The target, a fibronectin type III-like domain-containing protein from Rhizobium rhizogenes, poses a problem of mixed chemistry. Its site spreads over strands and loops where aromatic and aliphatic side chains lie among both acids and bases, so a binder has to cover the greasy parts without leaving charged and polar groups short of partners.

The target sequence: MAYREGIYVGYRHHDKRDIAPLFPFGFGLSFTSFEWGEPKASSAVMGTDGVSVALTVTNTGERAGSDLVQLYVRPLGTSVDRPDKELRAFVKVRLDPGQSADVHLSVTPRDLSYFDVDAKAFIAPAGNYELLVAANTSEAHRAIPISLTKDYVAPVAK

The starting design, a helical minibinder of 87 residues: MSRKERYQLIYNYAKQGAIEGAAEEGKSLEQAYKRGLKALEIVDDILEGNSDEPVEELKEKLRKLLQEEIAKEVMKLLEEDEEEEKQ

Computed backbone of the complex, before any changes:
């Protein structure tokens, strides 16, 4: 059994990782610059009410502009065939020069879930996940480990 | 790849592609989630035969909802499923 670079344990397909655009087209052409603070989750442990992720975004340039803050969910240790990371929250923030704003992104157990064909349900197993936070104007993402305490199961009606 | 694994990928990439497509179009998060659910319904119609619409029309509706790169992968997976059904 062979590991592939950056792949999840136990998987058998080789092209799962290549569908993961981080930045919408065109947004990296801002005529201003942004600085963002370290993203923080309201808790490292997610219960049924979820968590919030917050960060401060500042326009450090001399012109007004917009930045898109994106949050992806990445399951850890799962063997289910799903995308390596999944966009689950985003917010566009428009700032004047020198302006800062607190940005909040809500994440719930539903946001951690995948669709299970056998169960006909959205399922997020209890366990470890990463919340990956990225902004248009940053090449780096920040990873926030989170633990889901209880299985989430939401059957699809019909 | 097993049929179950292919189905798991098709459903979940379609949901992801719809959410990313909406984000690229500047839609709200609520609109992106609604698009994700619509994409799942269309996939279910294609794979389970729950619709009177021709499959090719359903595929075109699906393609229009998805982020372009993800749409290409979903269509490829759907074509692979059809070819294996004929064997």
């Amino acid at each position: 059994m062979a590991y592939r670079e950056g792949i999840y344990v136990g998987y058998r397909h080789h092209d799962k990782r290549d569908i993961a655009p981080l930045f919408p087209f065109g947004f990296g052409l801002s005529f201003t610059s942004f600085e963002w603070g370290e993203p923080k989750a309201s808790s490292a442990v997610m219960g049924t009410d979820g968590v919030s992720v917050a960060l401060t975004v500042t326009n450090t340039g001399e012109r007004a502009g917009s930045d898109l803050v994106q949050l992806y969910v990445r399951p850890l240790g799962t063997s289910v065939d799903r995308p390596d990371k999944e966009l689950r929250a985003f917010v566009k923030v428009r700032l004047d020069p020198g302006q800062s704003a607190d940005v909040h992104l809500s994440v719930t157990p539903r946001d951690l879930s995948y669709f299970d064909v056998d169960a006909k349900a959205f399922i997020a197993p209890a366990g470890n996940y990463e919340l990956l936070v990225a902004a248009n104007t940053s090449e780096a993402h920040r990873a926030i480990p989170i633990s889901l305490t209880k299985d989430y199961v939401a059957p699809v009606a019909k | 790849m097993s049929r179950k694994e292919r189905y798991q990928l098709i459903y979940n990439y379609a949901k992801q592609g719809a959410i990313e497509g909406a984000a690229e179009e500047g839609k709200s998060l609520e609109q992106a989630y609604k698009r994700g659910l619509k994409a799942l319904e269309i996939v279910d119609d294609i794979l389970e035969g729950n619709s009177d619409e021709p499959v090719e029309e359903l595929k075109e509706k699906l393609r229009k909802l998805l982020q372009e790169e993800i749409a290409k992968e979903v269509m490829k997976l759907l074509e692979e499923d059809e070819e294996e059904e004929k064997q």

All structures and binding effects described here are computed, not measured at the bench. Edits are always to the binder, and each mutant is compared with the parent, the best design up to that point.

## Glu20Phe

Glu20, in helix 1, rests against target Leu87. Changing it to phenylalanine leaves predicted binding about the same, and the parent stays. The ring keeps that contact and reaches target Pro21, Phe23 and Tyr72, but binder Gln16 loses its hydrogen bond to target Arg88, which may cancel the gain.

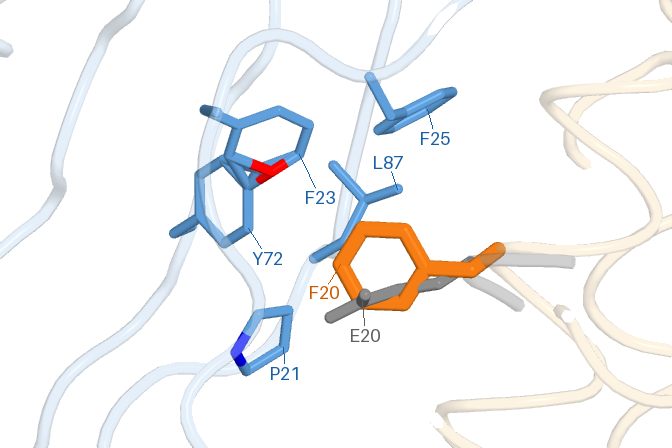
Glu20Phe, with the old side chain in gray, the new one in orange, and target Pro21, Phe23, Tyr72 and Leu87 in blue. Here and below, any dashes link polar atoms that lie close in one sampled model; some don't hold up in repeat predictions, and the text doesn't count them.

## Gln8Asn/Ala23Pro/Glu48Gln

In helix 1, Gln8 hydrogen-bonds to the backbone of target Phe115 and Val117, and Ala23 touches target Phe90. Glu48, in helix 2, pairs with target Lys120. The edits are predicted to destabilize the complex severely, leaving no reliable placement. Proline probably disrupts the helix, though a shorter amide and a lost charge could also hurt.

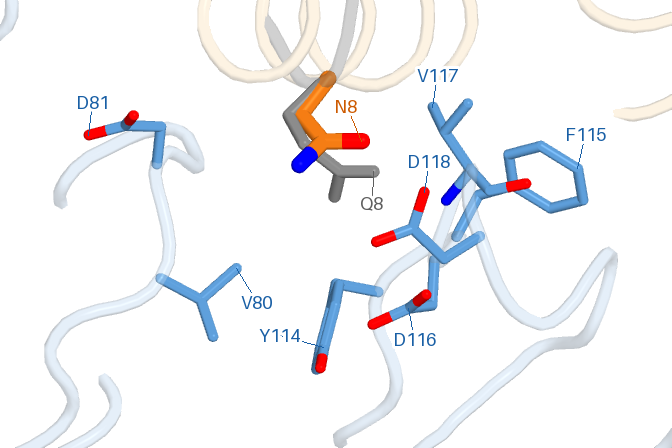
Gln8Asn laid onto the parent's pose, near target Asp81, Phe115 and Val117.

## Asn12Met/Lys15Ser

Midway along helix 1, Asn12 hydrogen-bonds to the backbone of target Phe115, while Lys15 lies against target Phe122, near the like charge of target Arg88. This mutant comes out far behind in the prediction. Its docking is uncertain, but methionine cannot reproduce the amide's hydrogen bonding, and serine may be too short to reach the ring.

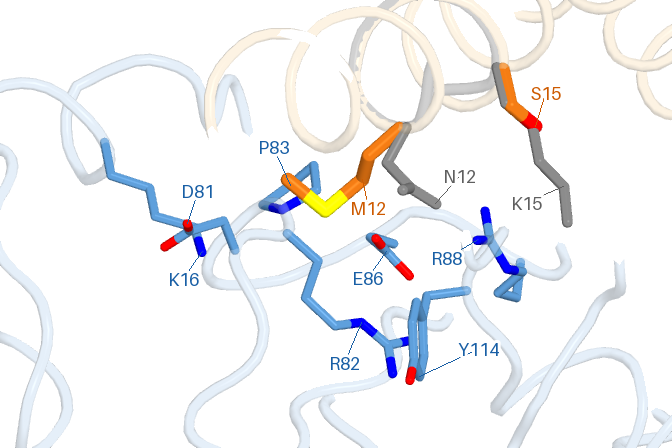
Asn12Met/Lys15Ser laid onto the parent's pose, near target Arg82, Arg88 and Tyr114.

## Ala23Asp/Lys27Gly

Ala23 sits on target Phe90, which Lys27 only grazes from the following loop. Replacing both is predicted to weaken binding, and no dependable pose emerges. A carboxylate beside the ring could be costly, as could a floppier loop.

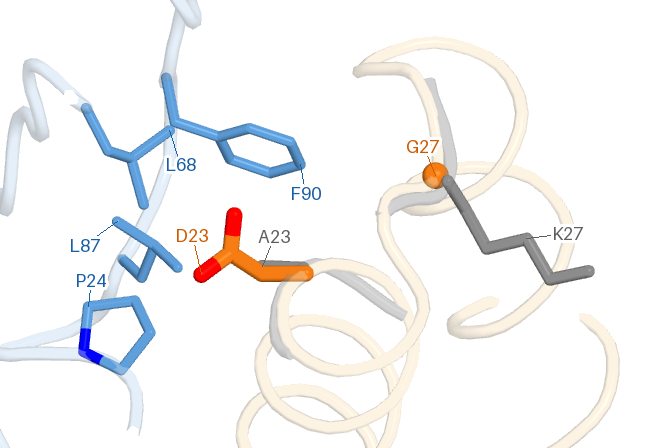
Ala23Asp/Lys27Gly laid onto the parent's pose, near target Leu87 and Phe90.

## Ile19Lys

The binder's Ile19, in helix 1, leans on target Leu87. With lysine there, the modelled interface deteriorates. The new contacts cannot be trusted, but the likely cost is placing a charge where a branched hydrocarbon covered a nonpolar patch.

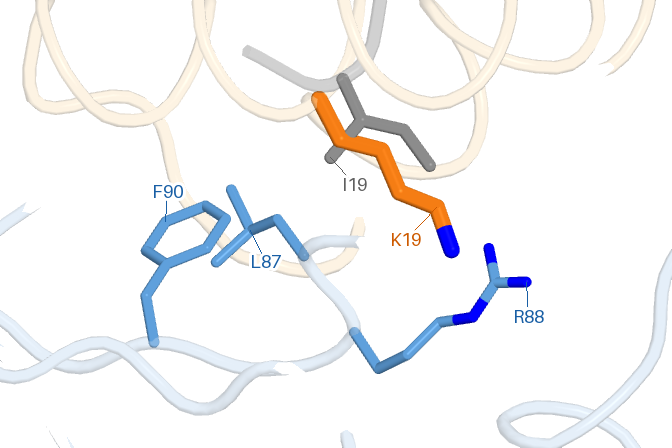
Ile19Lys beside target Leu87, Arg88 and Phe90.

## Glu20Asp/Glu24Met/Asp44Asn

Glu20 contacts target Leu87, Glu24 brushes target Phe25, and Asp44 in helix 2 just reaches target Lys120. The mutant falls behind in the prediction and has no well-defined pose. Shortening residue 20 may sacrifice packing, but the contacts single out no cause.

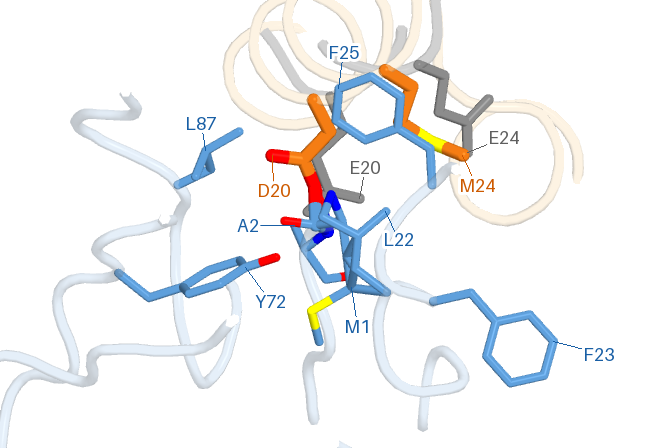
Glu20Asp/Glu24Met beside target Phe23, Phe25, Tyr72 and Leu87.

## Glu5Arg

Early in helix 1, Glu5 lies close to another acid, target Asp81. Arginine here is predicted to strengthen binding greatly, and this mutant becomes the parent. The pose shifts, and Arg5 settles against that aspartate in a salt bridge. Since the edit stands alone, turning repulsion into attraction is a persuasive explanation.

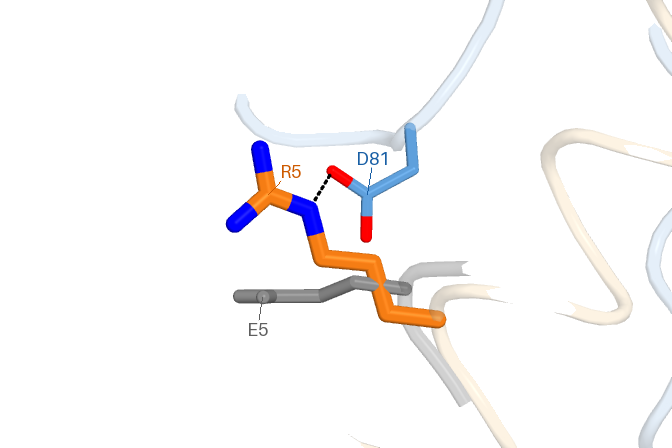
Glu5Arg beside target Asp81.

## Glu24Lys/Ala32Leu

In the new parent, Glu24 touches target Phe27, and Ala32 in helix 2 meets target Phe90. The modelled interface deteriorates sharply with these edits. Lys24 now lies on target Phe25 and Leu32 stays on target Phe90, but the binder shifts. Despite new contacts elsewhere, its Lys4, Tyr7 and Gln8 lose packing along target Asp116 to Asp118. The bulkier leucine may lever the binder aside, although the charge reversal could contribute.

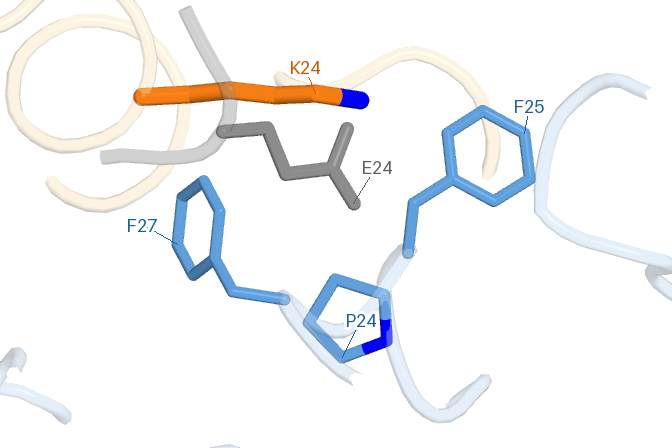
Glu24Lys beside target Pro24, Phe25 and Phe27.

## Gln8Met/Asn12Arg/Ser28Trp

Gln8 and Asn12 both hydrogen-bond to the target backbone at Phe115, and the loop residue Ser28 skims target Phe90. The prediction puts this mutant far behind, without a credible docking. Losing both amides is the likeliest reason, since backbone groups demand partners at the proper distance and angle, but the tryptophan cannot be excluded.

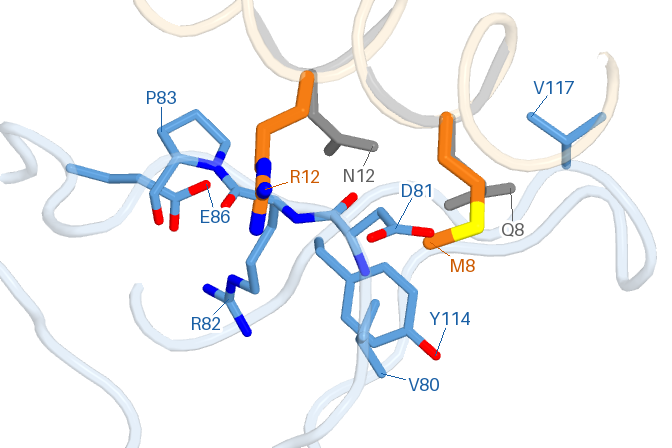
Gln8Met/Asn12Arg laid onto the parent's pose, near target Asp81, Arg82, Tyr114 and Val117.

## Leu40Glu

From helix 2, Leu40 presses on target Phe122. Glutamate in its place is predicted to destabilize the complex greatly. The binder can no longer be placed with confidence, probably because a carboxylate would have to shed water against the aromatic ring with little in return.

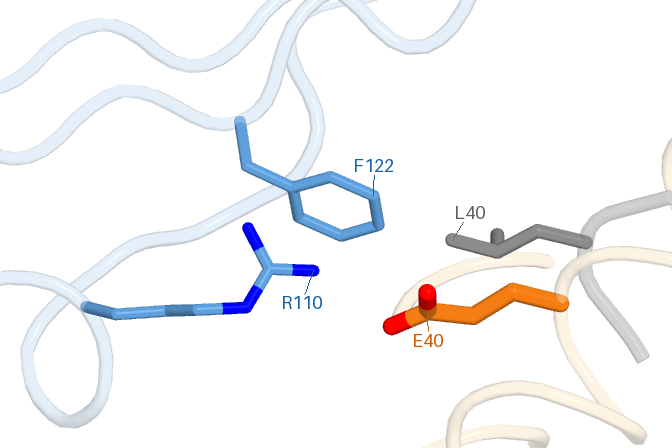
Leu40Glu beside target Arg110 and Phe122.

## Asn12Glu/Glu69Tyr/Ile70Glu

Asn12 bonds to the backbone of target Phe115. In helix 4, Glu69 touches target Arg12, while Ile70 has no consistent partner. Together the edits are predicted to weaken binding drastically, and the pose is unresolved. Glutamate lacks asparagine's hydrogen-bond donor and would bring negative charge near target Asp81, so position 12 is a suspect, though not an isolated one.

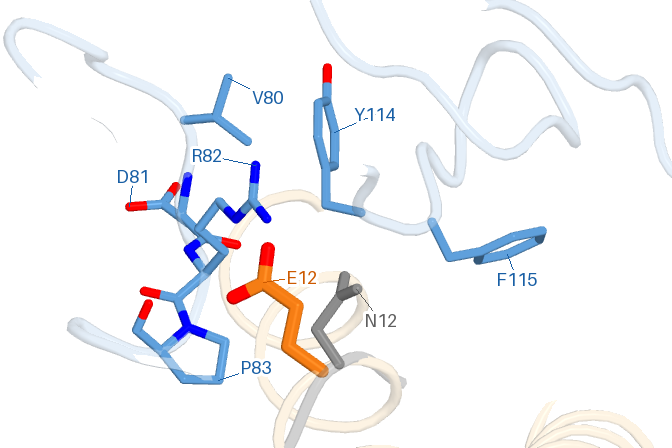
Asn12Glu laid onto the parent's pose, near target Asp81, Tyr114 and Phe115.

## Leu9Arg/Lys15Arg

Leu9, in helix 1, contacts target Asp81, and Lys15 still lies on target Phe122 near target Arg88. This pair comes out ahead in the prediction and is carried forward. In a shifted pose, Arg9 forms a salt bridge with target Asp81. Arg15 keeps its neighbours, including the like charge, and adds a hydrogen bond to the backbone of target Ser113. Either gain might outweigh the packing lost by binder Lys4, Arg5 and Tyr7.

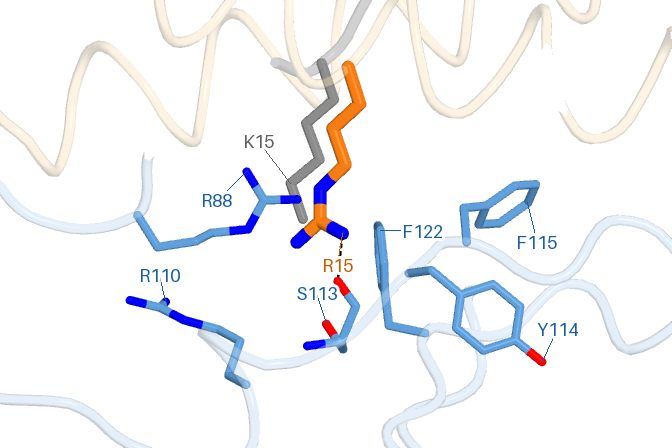
Lys15Arg beside target Arg88, Ser113 and Phe122.

## Ala23Ile

Ala23 offers target Phe90 only a methyl group. Enlarging it to isoleucine is predicted to weaken binding. Ile23 reaches both target Leu87 and Phe90, but binder Gln16 loses its hydrogen bond to that leucine's backbone, and binder Ile19 and Leu29 lose their packing against target Leu87 and Ala89, respectively. The extra bulk seems to pry its neighbours away.

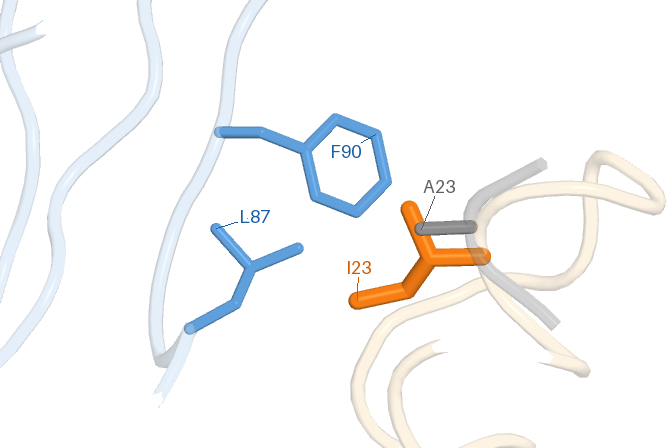
Ala23Ile beside target Leu87 and Phe90.

## Tyr11Leu/Arg15Lys/Ala32Tyr

Tyr11, in helix 1, covers target Phe115 and Val117, Arg15 bonds to the backbone of target Ser113, and Ala32 faces target Phe90. The modelled interface deteriorates badly, with no trustworthy pose. Earlier parents dock with lysine at 15, so suspicion falls more on removing the ring at 11 or crowding position 32.

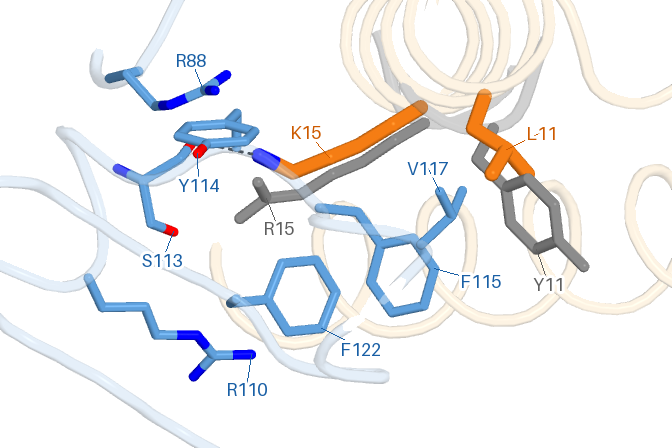
Tyr11Leu/Arg15Lys beside target Ser113, Phe115, Val117 and Phe122.

## Tyr33Leu/Leu37Glu/Leu40Val

Along helix 2, Tyr33 lies against target Arg88 and Arg110 and hydrogen-bonds to target Asp111. Leu37 touches target Phe122, and Leu40 touches target Phe115 and Phe122. The combination is predicted to stabilize the complex and becomes the parent.

Leu33 makes only glancing contact, but Glu37 gains a salt bridge to target Arg110, and Val40 keeps both rings covered. Binder Tyr11 and Arg15 add hydrogen bonds to target Lys120 and the backbone of target Arg110, respectively. Glutamate may suit 37 better than 40 because it finds a countercharge while the aromatic patch keeps a nonpolar partner, though no single edit can claim the gain.

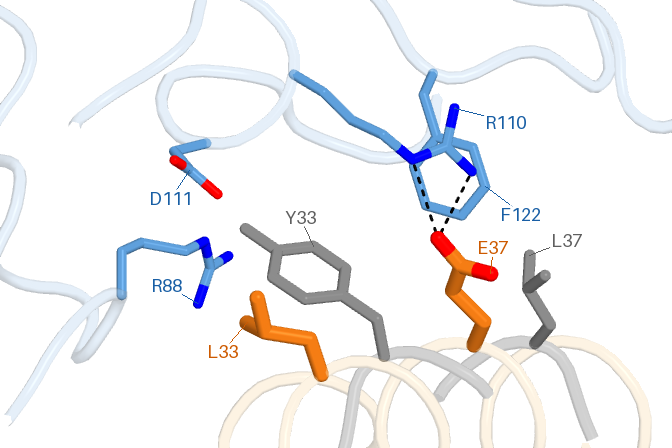
Tyr33Leu/Leu37Glu beside target Arg88, Arg110, Asp111 and Phe122.

## Glu73Met

Glu73, in helix 4, touches the target's Ile19. With methionine the prediction is essentially level, so the parent is retained. Met73 finds no lasting contact, suggesting that this position contributes little.

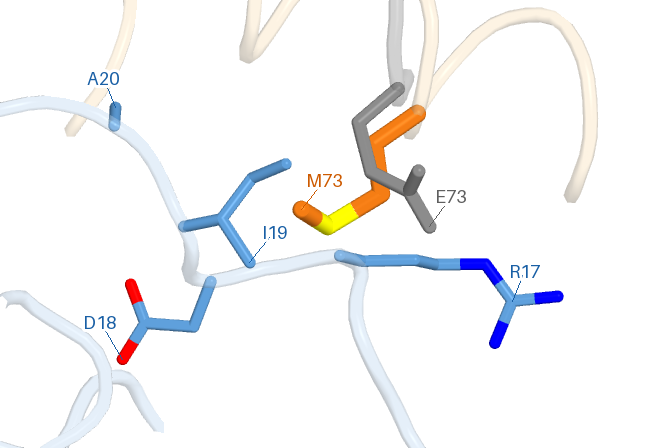
Glu73Met beside target Arg17, Asp18 and Ile19.

## Tyr11Val/Ala32Ile/Gln67Ser

Tyr11 now bonds to target Lys120 as well as covering target Phe115 and Val117. Ala32 meets target Phe90, and Gln67, in a loop, has no regular target partner. This mutant comes out behind in the prediction. Val11 and Ile32 keep the nonpolar partners, and Ser67 stays unengaged. Binder Tyr7 takes over the bond to the lysine, but binder Asn12 loses packing against target Tyr114 and Phe115, and Arg15 its bond to the target backbone at Arg110. Less bulk at 11, or more at 32, may unsettle this network.

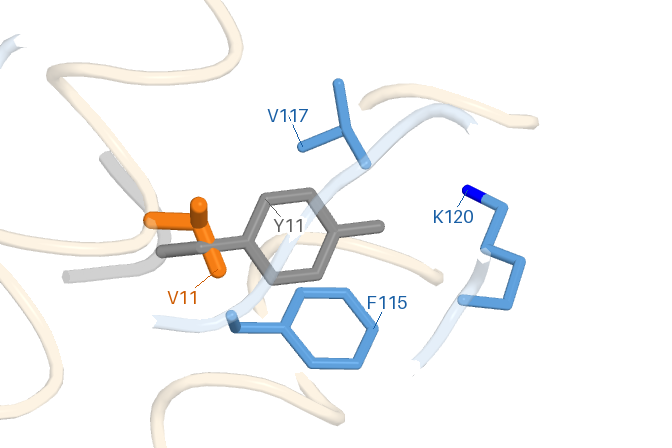
Tyr11Val beside target Phe115, Val117 and Lys120.

## What the target asks of a binder

The best design overall carries Glu5Arg/Leu9Arg/Lys15Arg/Tyr33Leu/Leu37Glu/Leu40Val. It comes out far ahead of the start in the prediction, with a confidently modelled interface.

Its sequence: MSRKRRYQRIYNYARQGAIEGAAEEGKSLEQALKRGEKAVEIVDDILEGNSDEPVEELKEKLRKLLQEEIAKEVMKLLEEDEEEEKQ

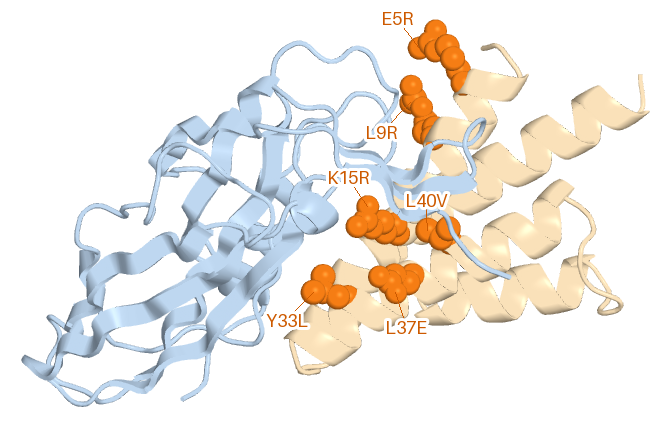
The final complex, with the target in pale blue, the binder in pale orange, and side chains that differ from the start as orange spheres.

The predictions favor a binder whose first helix carries most of the interface and whose charges answer the target's locally. The clearest case is arginine at 5, opposite target Asp81. Arginine at 9 facing the same acid, arginine at 15 reaching the target backbone, and glutamate at 37 opposite target Arg110 are also favored, though only tested in combinations. The binder's amides Gln8, Asn12 and Gln16 supply further hydrogen bonds to the target backbone and look worth keeping, although 8 and 12 are never edited alone and 16 is never edited.

Over the nonpolar patches, the predictions favor tyrosine at 11 against target Phe115 and Val117, isoleucine at 19 against target Leu87, and leucine or valine at 40 against target Phe122. Beside target Phe90 they prefer alanine at 23 and probably at 32, where every larger residue arrives with other edits. They argue against lysine at 19, glutamate at 40, and added bulk that gains a local contact while displacing the hydrogen bonds and packing around it.